Target, bacterial dTTP/UTP pyrophosphatase: MTDPRAPLVLASASPRRLDLLAQAGIRPDDVRPADIDESPQKDETPRALAHRLALEKAQAVHRSGEYTLAGDTVVALGRRMLPKAASRDEVRACLELISGRAHQVLSGIAVIAPDGRESVRVVTSRVVFKRLTPPEIERYATAGDGVGKAGGYAIQGGAAPFVRRINGSYTAIVGLPLYEAVCMLEGLGYR

Starting minibinder: MRVEELEEWLRQLEAAGAEVKRLYEAGDREAVQEAMERMEEINRRVNDRVVQEDSFSPEQKEILLRIDAILDEYHAILLAVDRELYAAR

Here is the predicted structure of the unmutated complex.
């Protein structure tokens, strides 16, 4: 006997996460963006922050009887967090920090099952940028595409030519680790 | 993460950063680039390990703050070198 599956809710307003899930053939039954305080706590590491925010976003949205999926992206240089750039000036500052360097993308992902069981993972990827010229930084910052993005950039689009090397999960860097998302949903019984 | 491992990385970064600064001040464009690559290799290993931690002890944080200061000085030199290379075109 085949039971109907419980609905899947995405706890994110991010169009990139919806697009990524669609690539995996997953269409959430509802999108309920979480609205939580995303400020780092005192002495919180980038890894701890990514873990906590992914889980808290899922918890804030979760209703019994549903699968809830949430994600959070933290860009780091070791223990230093780069912001979710709020302005073109912050995009410029982020690009100056990561130019010619390797930085880390920590992708928190959380799933809460209909019965309340929780699964949380942090996927870590490394991104290496080329040395950026001052005009390259100015053009990208002025275009505004990095505003609202952790680390001041999106790997797809105008920053793509800046990336020399990736080690880790491409989908995680874009916005949601699809391998882990599918594994976690299946592991908690979602079909 | 062991404090001794962090102290060893601190020593390596101090030496590599001093070399970058010396070569930059001497105006040796090719040597400074090679020294910067060595600095980035050490930095990459440190960052890859540090990013795995959920928390740090007070002693670990003190060493990491010193590492951060070295990397900030190095980064300022990196940006200056990039601006000079671009301006020289």
């Amino acid at each position: 006997m085949t039971d109907p599956r419980a609905p899947l809710v995405l706890a994110s307003a991010s169009p990139r996460r919806l697009d990524l899930l669609a690539q995996a053939g997953i269409r959430p039954d509802d999108v309920r963006p979480a609205d939580i305080d995303e400020s780092p706590q005192k002495d919180e590491t980038p890894r701890a922050l990514a873990h906590r925010l992914a889980l808290e976003k899922a918890q804030a949205v979760h209703r019994s009887g549903e699968y809830t999926l949430a994600g959070d992206t933290v860009v780091a240089l070791g223990r230093r967090m780069l912001p979710k750039a709020a302005s073109r000036d912050e995009v410029r500052a982020c690009l100056e920090l990561i130019s010619g360097r390797a930085h880390q993308v920590l992708s928190g992902i959380a799933v809460i099952a209909p019965d309340g069981r929780e699964s949380v993972r942090v996927v870590t990827s490394r991104v290496v940028f080329k040395r950026l010229t001052p005009p390259e930084i100015e053009r990208y910052a002025t275009a505004g595409d990095g505003v609202g993005k952790a680390g001041g950039y999106a790997i797809q689009g105008g920053a793509a030519p800046f990336v020399r090397r990736i080690n880790g999960s491409y989908t995680a860097i874009v916005g949601l680790p699809l391998y882990e998302a599918v594994c976690m949903l299946e592991g908690l019984g979602y079909r | 993460m062991r404090v001794e491992e962090l102290e060893e990385w601190l020593r390596q970064l101090e030496a590599a950063g001093a070399e970058v600064k010396r070569l930059y001040e001497a105006g040796d464009r090719e040597a400074v680039q090679e020294a910067m690559e060595r600095m980035e290799e050490i930095n990459r290993r440190v960052n890859d390990r540090v990013v795995q931690e959920d928390s740090f002890s007070p002693e670990q944080k003190e060493i990491l703050l010193r590492i951060d200061a070295i990397l900030d000085e190095y980064h300022a030199i990196l940006l200056a070198v990039d601006r000079e290379l671009y301006a020289a075109r």

All structures, and all gains, losses and neutral effects reported here, were computed rather than measured.

## Design 1: Y86R

Y86R replaced a helix 3 tyrosine that lay against target T133, P134 and P135. In short, predicted binding was worse. Arginine retained only T133, suggesting that the two prolines were better matched by an aromatic ring.

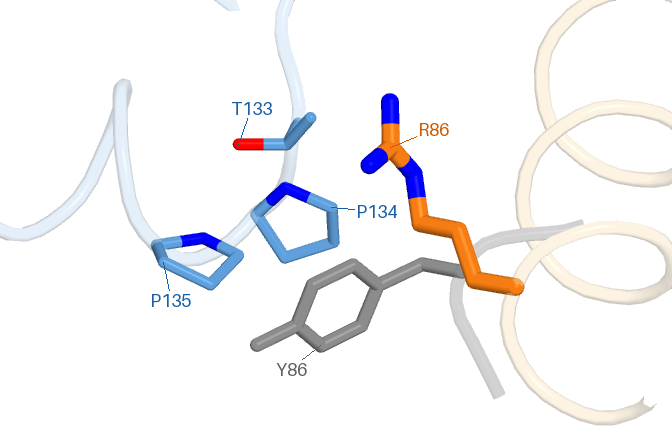
Y86R beside target T133, P134 and P135, with the old side chain gray, the new one orange and target residues blue. In every panel, a dashed line is a polar contact in that particular model; the text follows the consensus of the predictions, so the two can differ.

## Design 2: R44E

R44E reversed the charge of a helix 2 residue pressed against the similarly positive target R126. The change seemed to do little to predicted binding. Glutamate formed a salt bridge with R126 and touched target A102, but these contacts did not explain the lack of benefit.

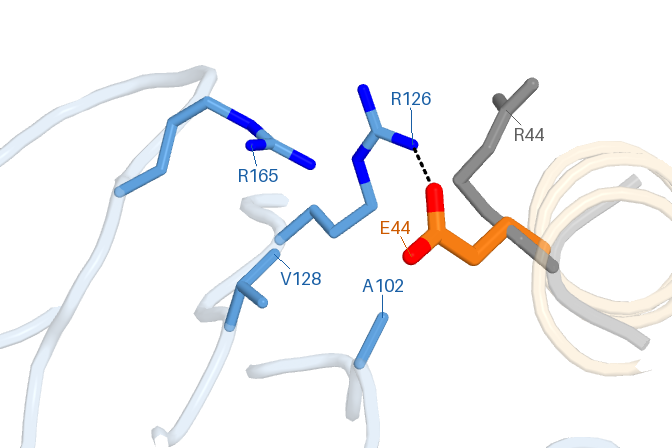
R44E with target A102, R126, V128 and R165.

## Design 3: N47H

N47H altered a helix 2 contact with target G78. The affinity estimate was essentially flat. Histidine touched target L77 as well as G78, an addition that apparently mattered little.

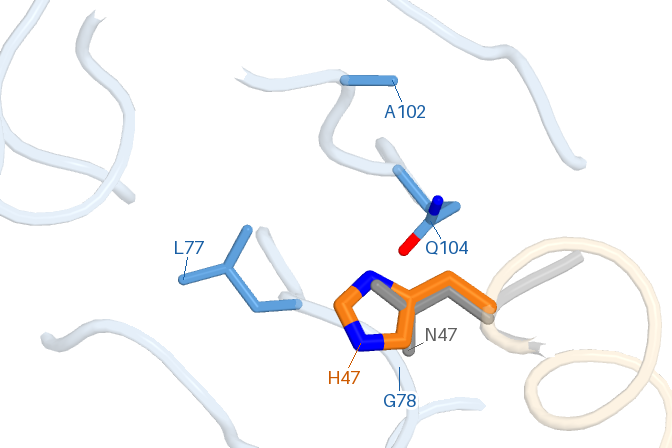
N47H with target L77, G78, A102 and Q104.

## Design 4: V51F and H75M

The binder was changed by V51F and H75M. V51, in helix 2, had rested on target strand residues Q104 and L106; H75, in helix 3, had touched target E96 and L97 and hydrogen-bonded to R101 and the E96 backbone. What followed was a large predicted impairment. The binder could not be placed reliably. Crowding by phenylalanine or loss of the histidine's hydrogen bonds could have been responsible.

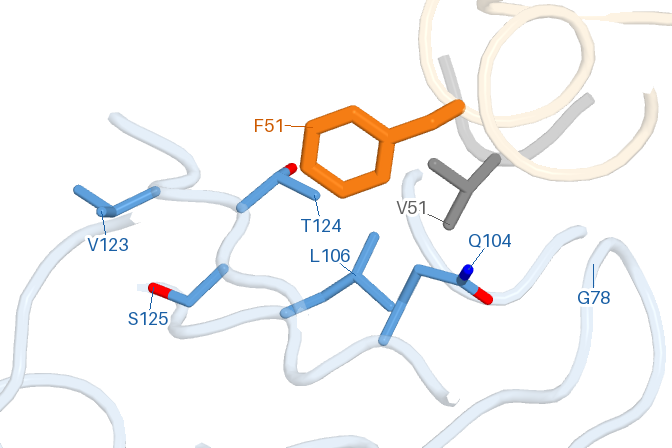
V51F overlaid on the earlier pose, near target G78, Q104 and L106.

## Design 5: D72S

D72S removed a helix 3 carboxylate paired with target R80. With serine introduced, modelled binding was far looser. No dependable binding arrangement emerged, so the contacts could not establish whether the lost charge or another property of serine was responsible.

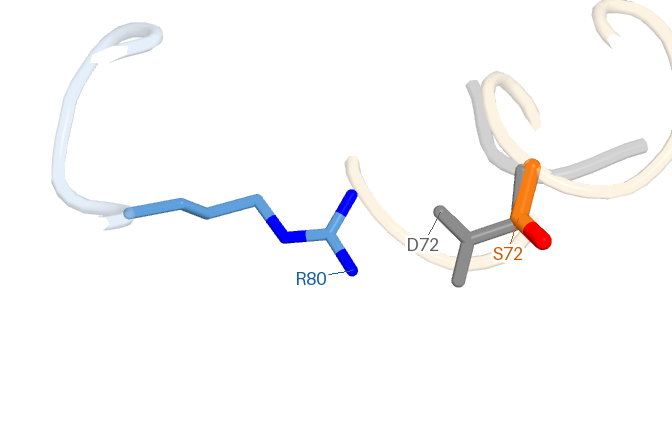
D72S overlaid on the earlier pose, beside target R80.

## Design 6: Q33A and D68A

Q33A removed a helix 2 hydrogen bond to target R131, while D68A removed a helix 3 side chain that formed a salt bridge with target R79 and touched R80. In brief, predicted binding was much worse. The binder's position became uncertain. Lost polar contacts were a plausible cause, although neither mutation was tested alone.

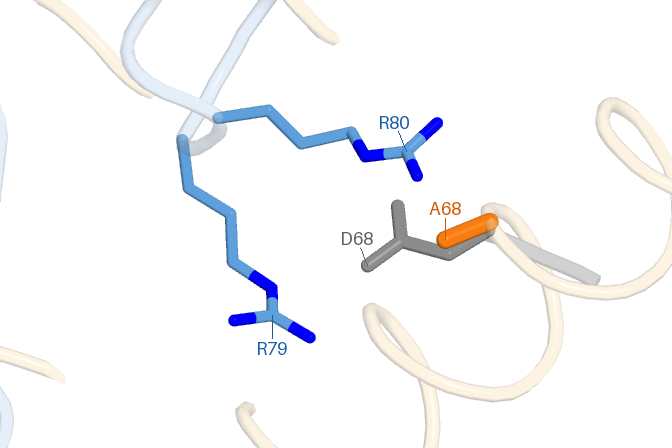
D68A overlaid on the earlier pose, beside target R79 and R80.

## Design 7: L65N

L65N replaced a helix 3 leucine that only grazed target R79. The change appeared to help predicted binding, and this design succeeded the starting sequence as the current lead. Asparagine hydrogen-bonded to R79, probably suiting that charged loop residue better than leucine had. Backbone-mediated hydrogen bonds also appeared between binder L64 and target R79, and between binder E40 and target A102.

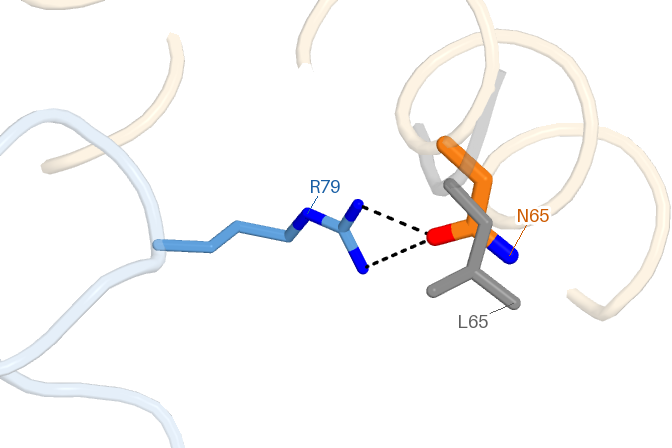
L65N beside target R79.

## Design 8: L64V

L64V shortened a helix 3 residue that engaged target R79 through packing and a backbone hydrogen bond. Estimated affinity fell below that of the current lead. Valine still touched R79, but the hydrogen bond and binder D68's salt bridge to R79 disappeared, suggesting that the β-branched side chain disturbed the arrangement around this arginine.

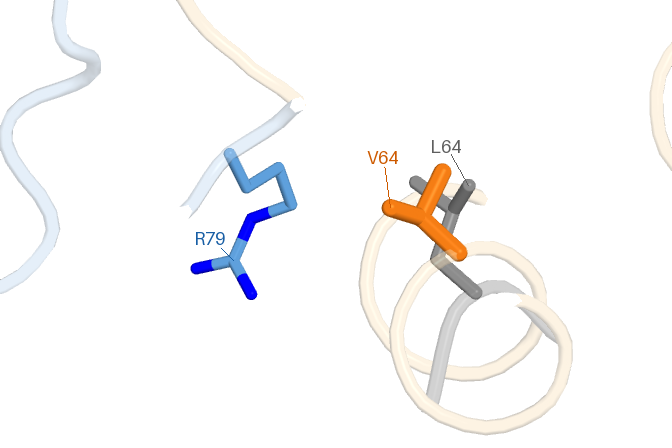
L64V beside target R79.

## Design 9: L78R

The binder was changed by L78R, at a helix 3 position resting against target R131. A predicted enhancement followed, and the mutation joined L65N in the current lead. Arginine hydrogen-bonded to the backbone of target E96 and S99 and lay against R101; the bonds presumably outweighed the proximity of like charges. Binder E40 also gained a salt bridge to target R101, while binder H75 lost its hydrogen bond to E96.

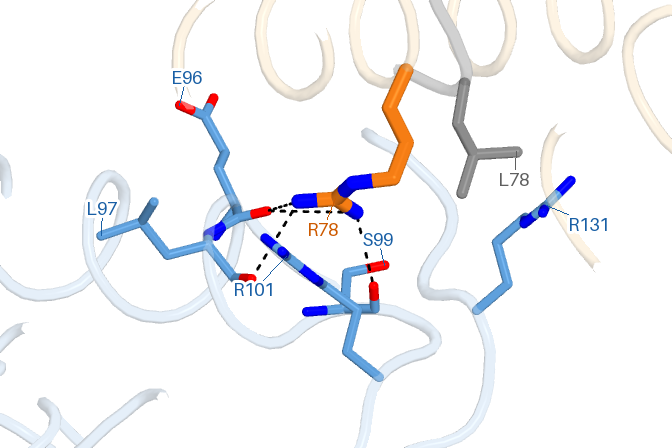
L78R with target E96, S99, R101 and R131.

## Design 10: N65D

N65D placed a charge on the residue hydrogen-bonded to target R79. With aspartate introduced, modelled binding held steady, and the current lead was retained. The hydrogen bond became a salt bridge, apparently of similar value here.

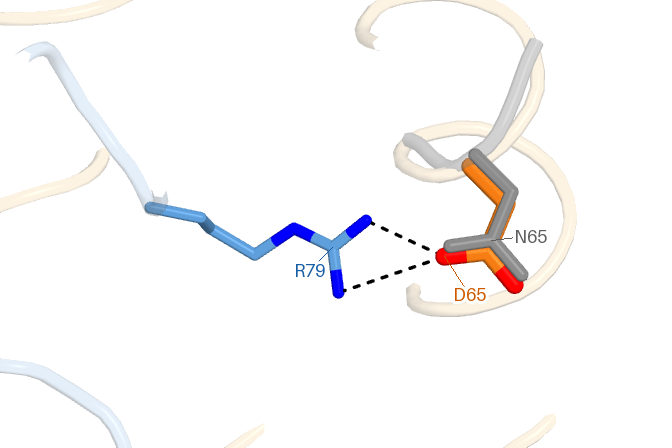
N65D beside target R79.

## Design 11: R44N and N65D

R44N was combined with N65D. Binder R44 had touched target A102 and sat near the like-charged R126, while N65 had hydrogen-bonded to target R79. In short, predicted binding was better, and both mutations entered the current lead. N44 hydrogen-bonded to the A102 backbone, and D65 formed a salt bridge with R79. Because N65D alone had been neutral, R44N probably supplied the gain, alone or in concert with it. Relief of repulsion seemed insufficient, given the neutral R44E, which pointed to the backbone bond.

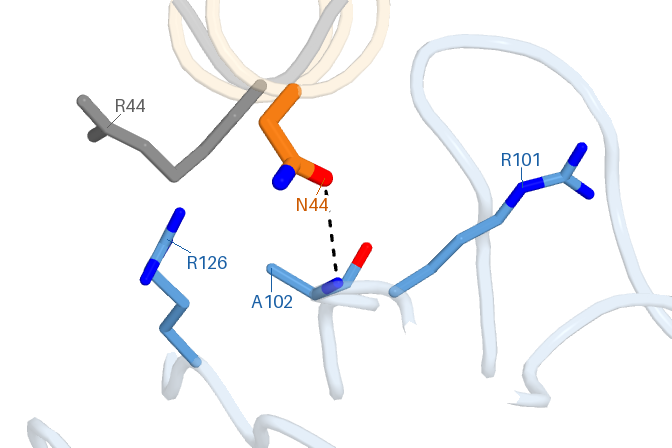
R44N with target R101, A102 and R126.

## Design 12: R78P

R78P replaced the arginine that, in the current lead, hydrogen-bonded to the target S99 backbone near R101 and R131. The change seemed to hurt predicted binding severely. Proline lost that bond and only brushed R131. Lacking a backbone NH, it may also have distorted helix 3.

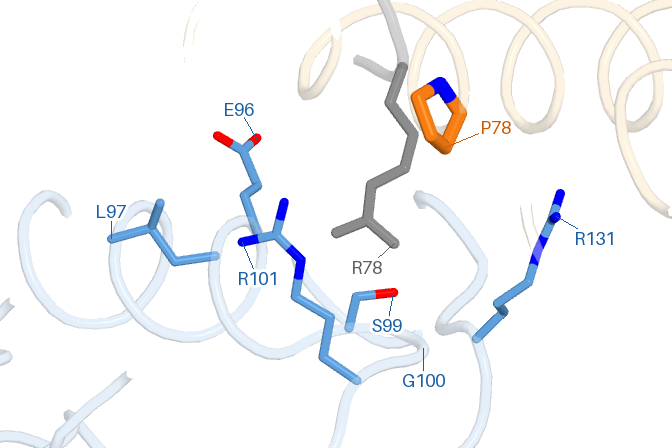
R78P with target E96, S99, R101 and R131.

## Design 13: D72W and R89Y

D72W replaced the salt-bridge partner of target R80, and R89Y changed the binder's terminal residue, which scarcely reached target T133. The affinity estimate stayed roughly level. Tryptophan made only marginal contact with R80, and tyrosine found no consistent partner. The salt bridge thus appeared dispensable in this setting. The earlier D72S result may have reflected serine's low helix propensity or a less robust starting interface.

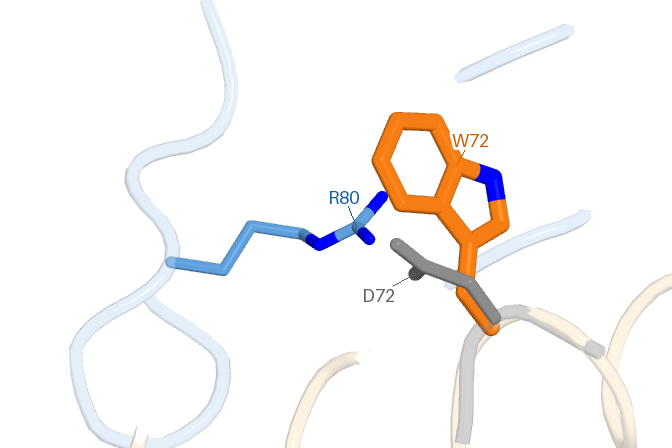
D72W beside target R80.

## Design 14: N47Q and L64A

The binder was changed by N47Q, against target L77 and G78, and by L64A, against target R79. The predicted consequence was impaired binding. Glutamine kept both contacts and added a hydrogen bond to the G78 backbone, while alanine preserved the packing and backbone bond with R79. These contacts did not explain the decline, although L64V had likewise suggested a cost to shortening this leucine.

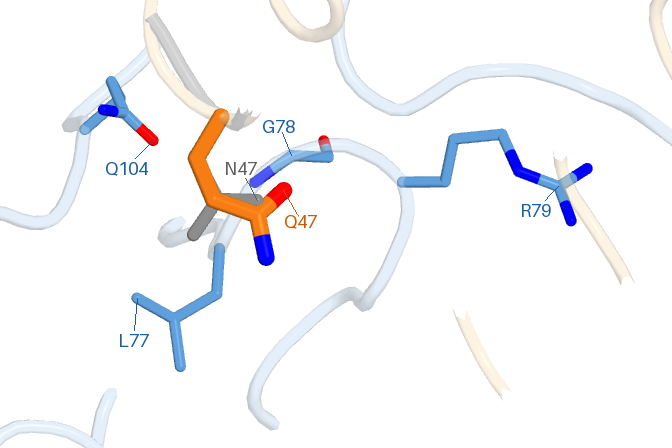
N47Q with target L77, G78, R79 and Q104.

## Design 15: D48G and R78E

D48G removed a helix 2 side chain that hydrogen-bonded to target Q104 and paired with R126; R78E replaced the hydrogen-bond donor to the target S99 backbone. With both introduced, modelled binding was looser. Glycine hardly reached Q104, and glutamate only skimmed target R101 and R131 despite its complementary charge. Either loss of contacts, or glycine's flexibility within a helix, could have contributed.

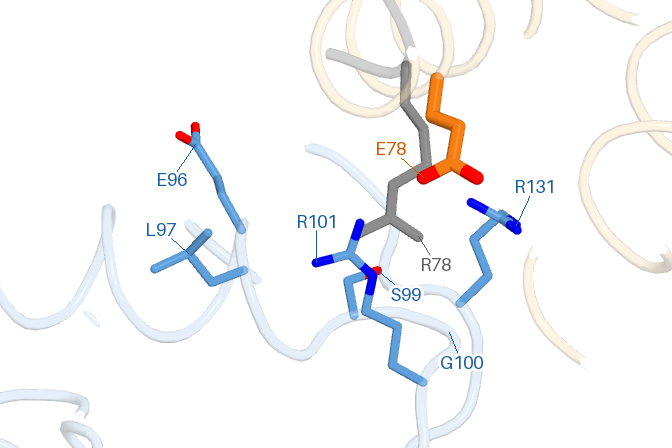
R78E with target E96, S99, R101 and R131.

## Design 16: Y86F

Y86F removed the hydroxyl from the ring lying against target P134 and P135. In brief, predicted binding was about the same. Phenylalanine kept both contacts which, together with Y86R, suggested that the ring mattered more than the hydroxyl.

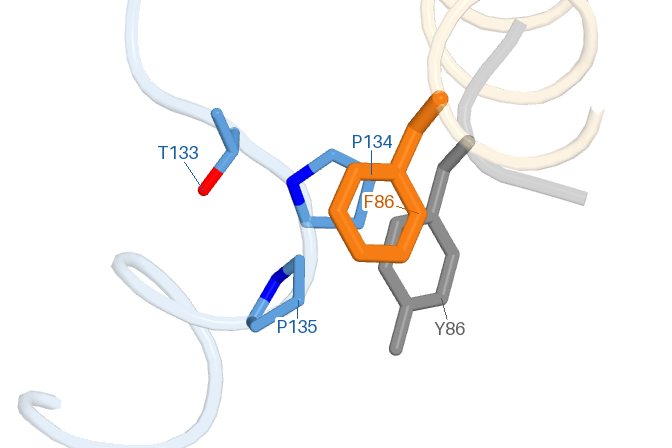
Y86F beside target T133, P134 and P135.

## Design 17: V50L

V50L enlarged a helix 2 residue in contact with target G78 and R79. The change seemed to make little difference to predicted binding. Leucine retained only G78, so contact with R79 from this position was apparently not essential.

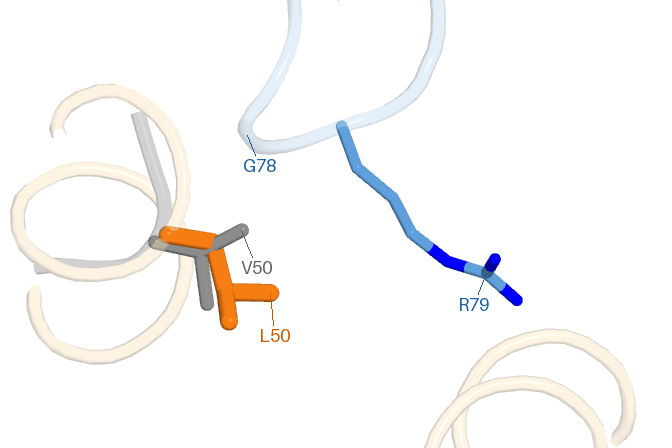
V50L beside target G78 and R79.

## Overall ranking and target preferences

The best variant was design 11, which carried R44N, L65D and L78R. Its interface was modelled with confidence, and its predicted binding was far better than that of the starting design.

Final sequence: MRVEELEEWLRQLEAAGAEVKRLYEAGDREAVQEAMERMEEINNRVNDRVVQEDSFSPEQKEILDRIDAILDEYHAIRLAVDRELYAAR

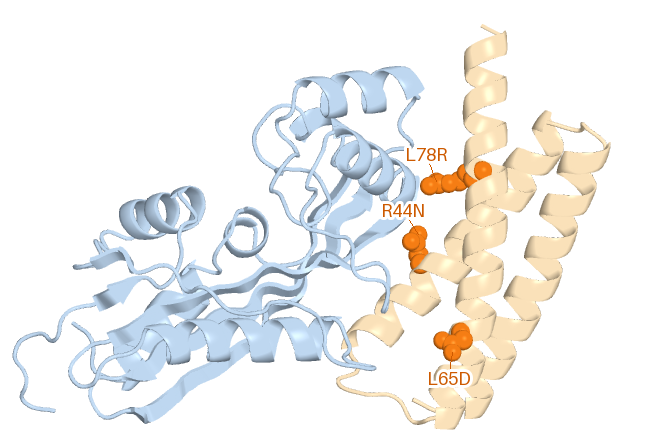
The final complex, with the target pale blue, the binder pale orange and side chains differing from the start as orange spheres.

The predictions favored acidic and polar side chains on helices 2 and 3, facing an arginine-rich target surface. Target R79 was held by binder D65 and D68 alongside L64, and asparagine served about as well as aspartate at position 65. Binder E40, D48, D72 and D82 paired with target R101, R126, R80 and R131, respectively, although their individual contributions were mostly unresolved.

Charge matching alone was not enough. The predictions also favored donors able to reach the target backbone, namely asparagine at binder position 44 and arginine at 78, together with an aromatic ring at 86 against the target prolines. They disfavored proline at 78, serine at 72, valine at 64 and arginine at 86. The pairs V51F/H75M, Q33A/D68A, N47Q/L64A and D48G/R78E were also unfavorable, the first two strongly so, without the cost being assignable to either member.